The binder covers a compact patch on a bacterial methylated-DNA/protein-cysteine methyltransferase. One helix presents a glutamate, a phenylalanine and a tryptophan, and beside it a short alanine-rich helical stretch runs into a loop carrying an aspartate. Nothing here has been assayed: the structures and all effects on binding are a model's predictions.

The target sequence is: MKRRRNARTTKRTDQGDFFERVWEVVARIPPGRVTTYGHIAEYLGTRSAARTVGWALNAAAGSDLPCHRVVNRRGELTGRMHFEGPFVMEERLRSEGVTFTEDGRVDLSRHLWIPGEEEDHGRAAQVGTTTRSSGTR

The starting binder, a nanobody, is: EVQLVESGGGLVQPGGSLRLSCAASGFTFSKYFMSWVRQAPGKGLEWIGRINLLGGTAYNPSLKSLVTISRDNSKNTLYLQMNSLRAEDTATYYCARIKMSSMTMDYWGQGTTVTVSS

This is the structural model for those sequences.
């Protein structure tokens, strides 16, 4: 008799857990800042998962998640085709004060946010944290 | 504009089962987390659980063995299956939409009442 026949679903649950962790990180990216697929993947366990981060963002395309704040390692807007038009992603970033280099990439020297940075400003501005605190401490 | 309408409540015997539905309109249902919350008479709100975009669920640990949340994105409908009902499960049951940017509940239905007979 197999002990945990339901253990077969662990892989499905683990992948779903990873997507949800990606969405939680993306929700925390401040306006005016961006991060990269690789930084999210590294924060969540391994940089090699950057493509899976992309899949998680594709699944959230069309939601209110700030997916426009995730760019590739060169600051390129490789996710633009998932927005309502070819310039929507750039327009949202510019409206938040994000600047671009002359070759049309986000100026990462000014705007890069790395998951895990401590920012007191975000804490002071936080309201509506009820469902976020369901985690441990 | 955003509307959530719960249904399927009513009188049920102790030990029985019941499935509640929540019909959603006015937004792209498949792109939101959804949740169930209940309120017993004279008590505060009790979170039951939520379901993500891909069908992954999380539950209140005290209710986990008694409830199952599911969704049918093709019908814009959220479901709550409840089993082994007891008098203490008598409550008004609400569905709510979760705003992914803040992980907070931003729209609520009017609720459907479940009474477990004494």

Numbering runs sequentially along each chain, with no antibody scheme. At the start, the binder's F33, N52, L53, L54 and M100 gather around target W23, while its R50 and N52 make polar contacts with target E20. CDR1 and CDR3 hold the neighbouring loop. Each trial mutates the parent, the best design so far, and is judged against it.

## Trial 1: L53V, S101K, S102W

The binder's L53 rests against target W23 and A60, its S101 hydrogen-bonds to target D64 through both backbone and side chain, and its S102 grazes target G128. Mutating all three is predicted to be strongly deleterious. The model cannot place the variant reliably, so there are no new contacts to read. A shorter side chain at 53 and the loss of the hydroxyl at 101 could both contribute.

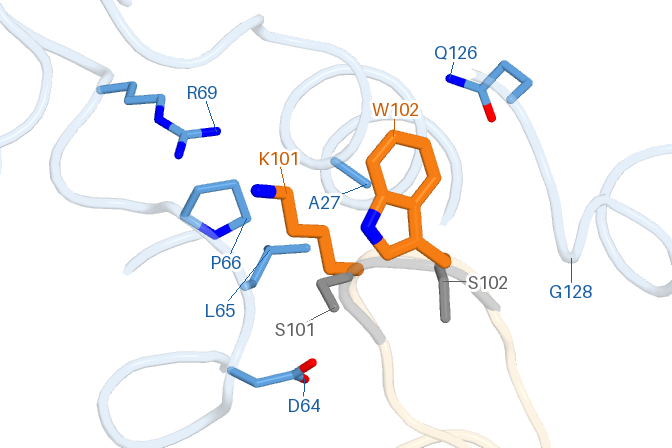
S101K and S102W near target D64, R69 and G128, with old side chains gray, new ones orange and target residues blue. Each close-up shows one of several predicted models, with close polar atoms joined by dashes; the description keeps to bonds found in a majority of the models.

## Trial 2: K31H, F33N

Both mutations lie in CDR1, where K31 hydrogen-bonds to the backbone of target A59 and A61, and F33 lies against target E20 and W23. Computed binding goes down. In a shifted pose, H31 touches target G62 and S63 without those hydrogen bonds, and N33 bonds to target E20 but leaves W23. Gains elsewhere, including binder M103 meeting target W23, apparently fail to compensate.

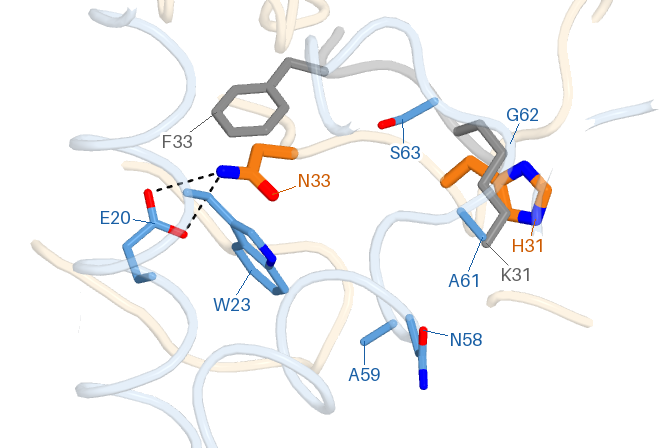
K31H and F33N with target E20, W23, A59 and A61.

## Trial 3: K31W, N52K, M100T

Each CDR takes one mutation. The binder's K31 holds the target backbone, N52 hydrogen-bonds to target E20, and M100 bridges target W23 and L65. By the model, this variant is far less likely to bind, and its position is uncertain. Disturbing three attachment points at once is probably too much, though their shares cannot be separated.

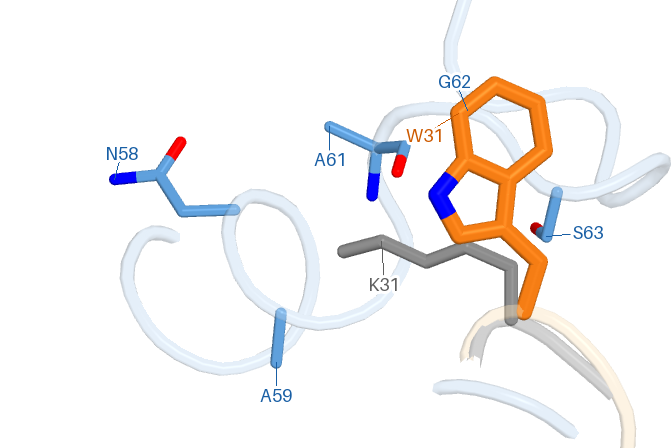
K31W beside target N58, A59, A61, G62 and S63.

## Trial 4: L54F, S101R

In CDR2, L54 sits against target F19 and W23; in CDR3, S101 bonds to target D64. With phenylalanine and arginine in their places, computed binding drops steeply. No dependable pose emerges. A rigid ring may fit poorly against the two target aromatics, but this trial alone cannot assign the loss to either mutation.

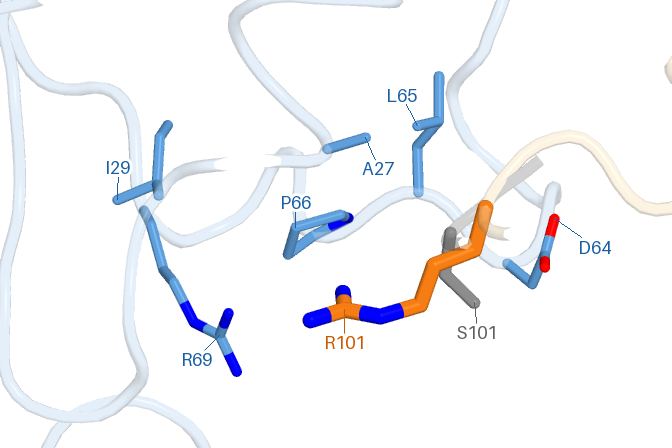
S101R with target A27, D64 and R69.

## Trial 5: N52V, M100R, S101W

These mutations replace the binder's amide at target E20, its methionine at target W23 and L65, and its hydroxyl at target D64. The combination is predicted to be highly deleterious, leaving the complex ill defined. Valine's side chain cannot hydrogen-bond, and arginine brings charge to a hydrophobic spot; either could be costly.

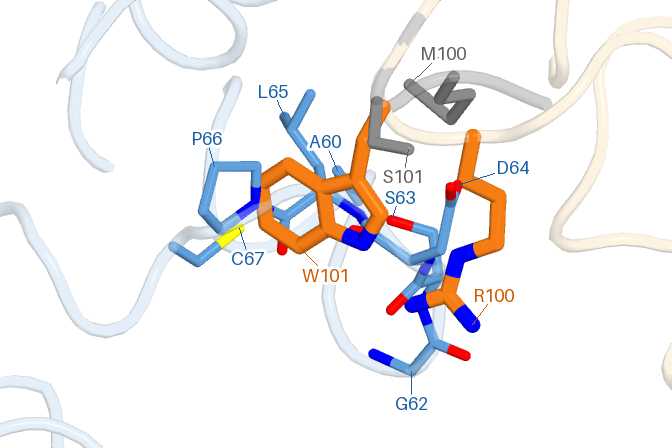
M100R and S101W along the target loop from G62 to P66.

## Trial 6: L53F, S101Y, T104A

Aromatic rings replace binder L53, which touches target W23 and A60, and binder S101, the partner of target D64. The binder's T104 has no lasting contact. The model makes this variant much less likely to bind and finds no convincing placement. Added bulk at two contact positions is a plausible cause.

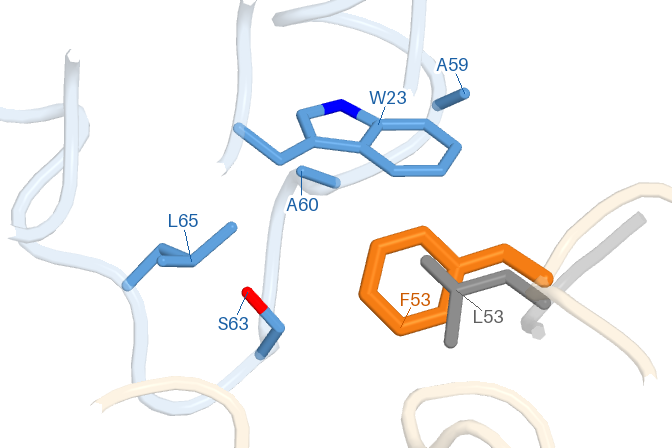
L53F among target W23, A59, A60 and L65.

## Trial 7: K31S, Y32R, K99P

Of these binder residues, only K31 is well engaged, bonding to target A59 and A61. Y32 has no stable partner, and K99 just brushes target D64. Computed binding falls sharply, with no trustworthy pose. Serine is probably too short to reach the lysine's partners, and proline may reshape CDR3.

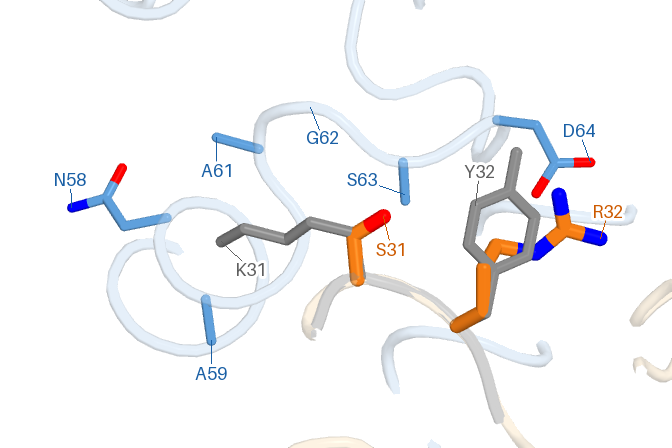
K31S and Y32R near target A59, A61 and D64.

## Trial 8: M100T, S102Y, M103N

Within CDR3, M100 contacts target W23 and L65, S102 skims target G128, and M103 makes no consistent contact. The predicted effect is severely deleterious. With the binding geometry unresolved, the natural suspect is the short, branched threonine at 100, since that position has the most contact to lose, but it is not tested alone.

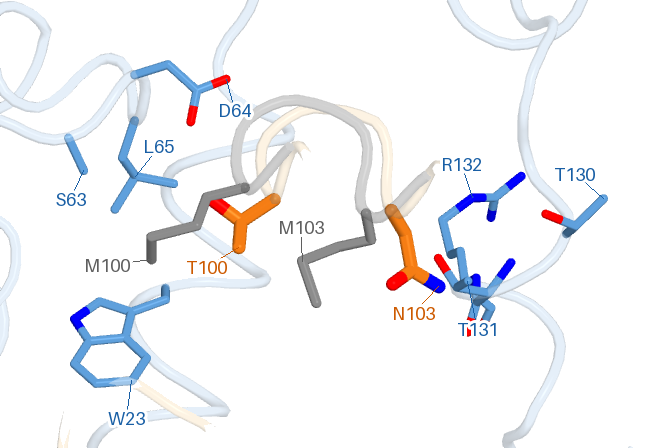
M100T and M103N with target W23, D64 and L65.

## Trial 9: L53I, S101R, M105V

The binder's L53, on target W23 and A60, becomes its isomer, and its S101, bonded to target D64, becomes arginine. Binder M105 has no regular contact. Computed binding goes up, and this variant becomes the parent.

The pose shifts, and I53 adds target A59 to its contacts, suggesting a closer fit to the small helical side chains. R101 keeps the backbone bond to target D64 but loses the side-chain bond and sits near the like charge of target R69. That makes I53 an attractive, unproven explanation. Because S101R is tolerated here, suspicion for trial 4 moves toward L54F.

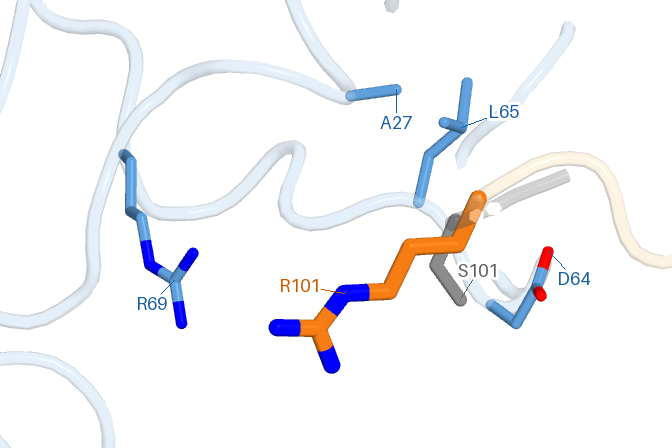
S101R beside target A27, D64, L65 and R69.

## Trial 10: N52T, G56P

In the parent's CDR2, N52 hydrogen-bonds to target E20 and leans on both E20 and W23, while G56 only grazes that glutamate. The pair of mutations is predicted to be strongly deleterious, and the model settles on no clear pose. Threonine may not reach as the amide does, or proline may distort the turn.

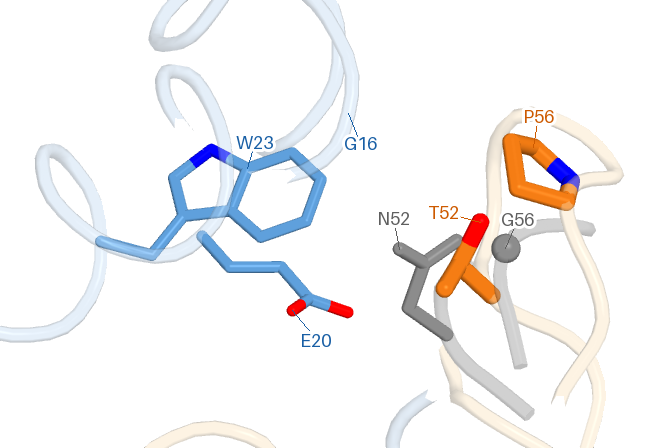
N52T and G56P with target G16, E20 and W23.

## Trial 11: T57Q, R101L

Binder T57 has no persistent contact, and binder R101 holds target D64 while lying close to target R69. These mutations are predicted to be beneficial, and both are carried into the new parent.

L101 retains the backbone bond to target D64 and now rests against target A27, whereas Q57 still has no steady partner. The likeliest reading is that leucine relieves charge repulsion and adds a hydrophobic contact, although an indirect contribution from Q57 remains possible.

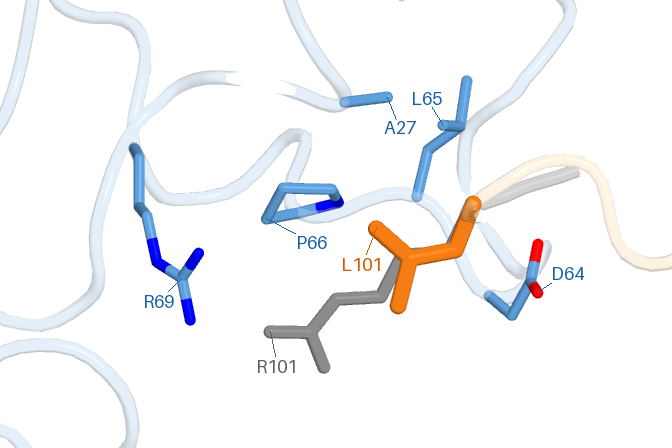
R101L with target A27, D64, P66 and R69.

## Trial 12: F33L, R50Q

The binder's F33 covers target E20 and W23, and its R50 forms a salt bridge with the same glutamate. Once both are replaced, binding is far less likely by the model, which offers no reliable complex. Glutamine cannot supply the charge and leucine lacks the flat ring, so the grip on this helix probably weakens in two ways.

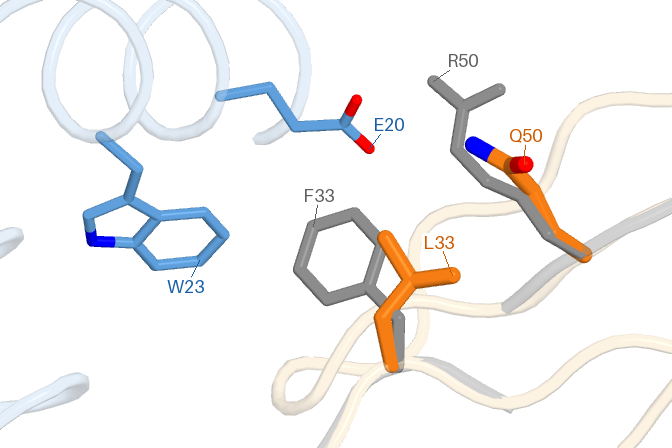
R50Q and F33L beside target E20 and W23.

## Trial 13: G56N, M100L, L101S

Binder G56 lies at the edge of target E20, M100 spans target W23 and L65, and L101 meets target A27. Computed binding goes down a long way. The pose moves: L100 keeps target L65 but loses W23, S101 trades target A27 for a side-chain bond to D64, and binder L54 leaves target A59. N56 hardly engages. Lost hydrophobic packing seems to outweigh the restored hydrogen bond and a new contact between binder K99 and target D64.

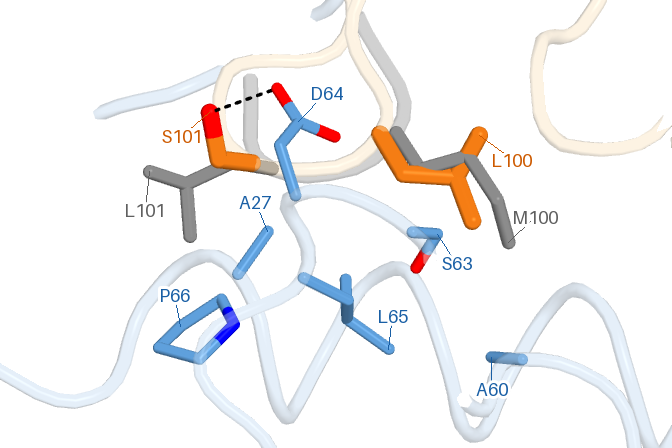
M100L and L101S with target A27, D64 and L65.

## Trial 14: N52E, L101I

The binder's N52 bonds to target E20, and its L101 touches target A27. Glutamate and isoleucine at these positions are predicted to be very deleterious. There is no credible pose to inspect, but an acid facing target E20 should be repelled. Whether isoleucine alone would suit position 101 remains open.

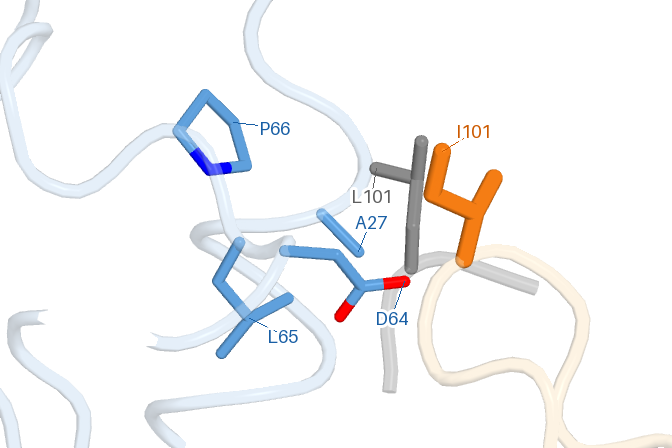
L101I near target A27, D64, L65 and P66.

## Trial 15: I53L, L101S

Two binder positions return to their starting residues: I53, which contacts target W23, A59 and A60, and L101, which contacts target A27. The variant is much less likely to bind, by the model. As the pose shifts, L53 lacks target A59, and S101 regains its side-chain bond to target D64 but gives up A27. Since binder Q57 and V105 remain, the parent's advantage appears to depend on I53, L101 or both.

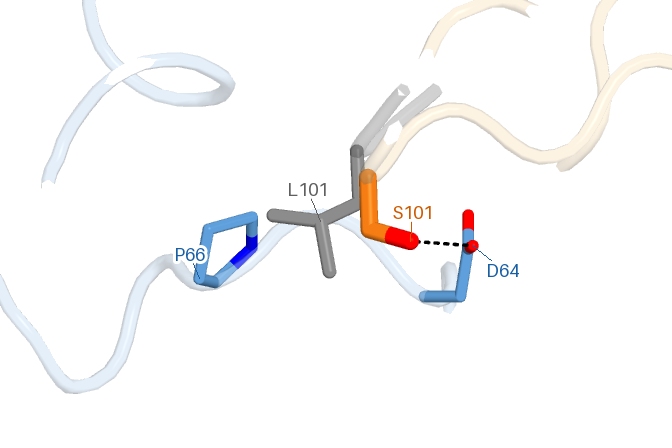
L101S with target D64 and P66.

## Trial 16: K99N, M100I

In CDR3, K99 makes only glancing contact with target D64, while M100 lies on target W23 and L65 and bonds to D64 through its backbone. A large drop in computed binding follows. I100 touches target D64 and L65 but loses W23 and the backbone bond, and N99 has no stable contact. The binder shifts, so that its K31 and I53 lose their hold on target A59, and its L101 gains target L65 but loses the bond to D64. Methionine's long, unbranched chain may help seat the whole interface.

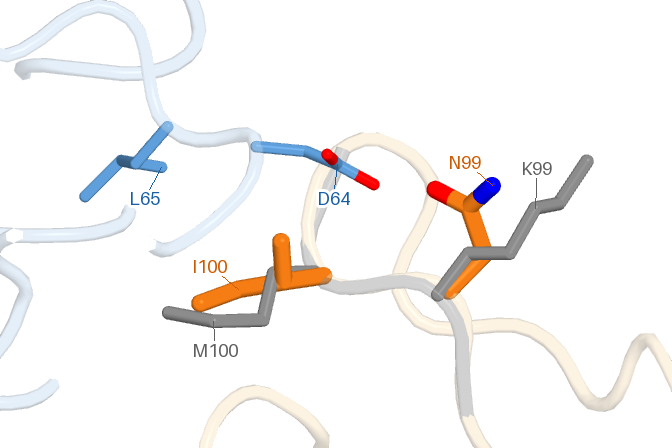
M100I and K99N beside target D64 and L65.

## Trial 17: F33T, N52R, L101P

Binder F33 and N52 both contact target E20 and W23, and binder L101 touches target A27 while its backbone bonds to target D64. Together the mutations are predicted to be strongly deleterious, and no well-defined complex results. Losing the ring, crowding position 52 and removing a backbone NH with proline are all possible causes.

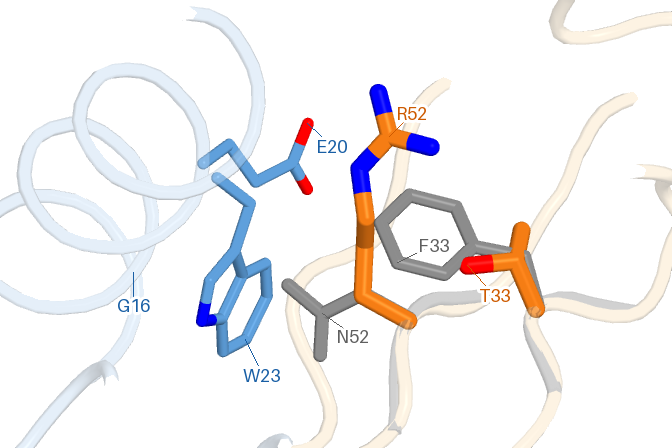
N52R and F33T with target G16, E20 and W23.

## The final design

The best design is the parent established in trial 11: EVQLVESGGGLVQPGGSLRLSCAASGFTFSKYFMSWVRQAPGKGLEWIGRINILGGQAYNPSLKSLVTISRDNSKNTLYLQMNSLRAEDTATYYCARIKMLSMTVDYWGQGTTVTVSS

It carries L53I, T57Q, S101L and M105V relative to the start. By the model it is far more likely to bind than the starting nanobody, and its interface is predicted with moderate confidence.

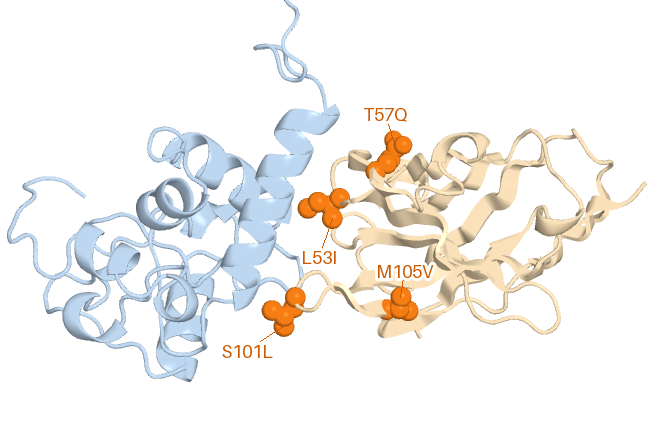
The whole final complex, with the target pale blue, the binder pale orange and side chains that differ from the start as orange spheres.

## What this target wants

The predictions favor a hydrophobic collar around target W23: an aromatic ring at binder position 33, aliphatic side chains at 53 and 54, and methionine at 100, where variants with leucine or isoleucine lose that residue's contact with the tryptophan. They also favor isoleucine at 53 together with leucine at 101, reaching target A59 and A27 respectively. Around this core, binder R50 and N52 offer a positive charge and a small amide to target E20, binder K31 reaches the backbone of target A59 and A61, and the CDR3 backbone bonds to target D64.

Because mutations always come in groups, rules for single positions are inferences. With that caution, the predictions argue against replacing binder N52 or M100, shortening K31, giving up the F33 ring or the R50 charge, placing aromatics at 53, 54 or 101, and introducing proline into the contacting loops.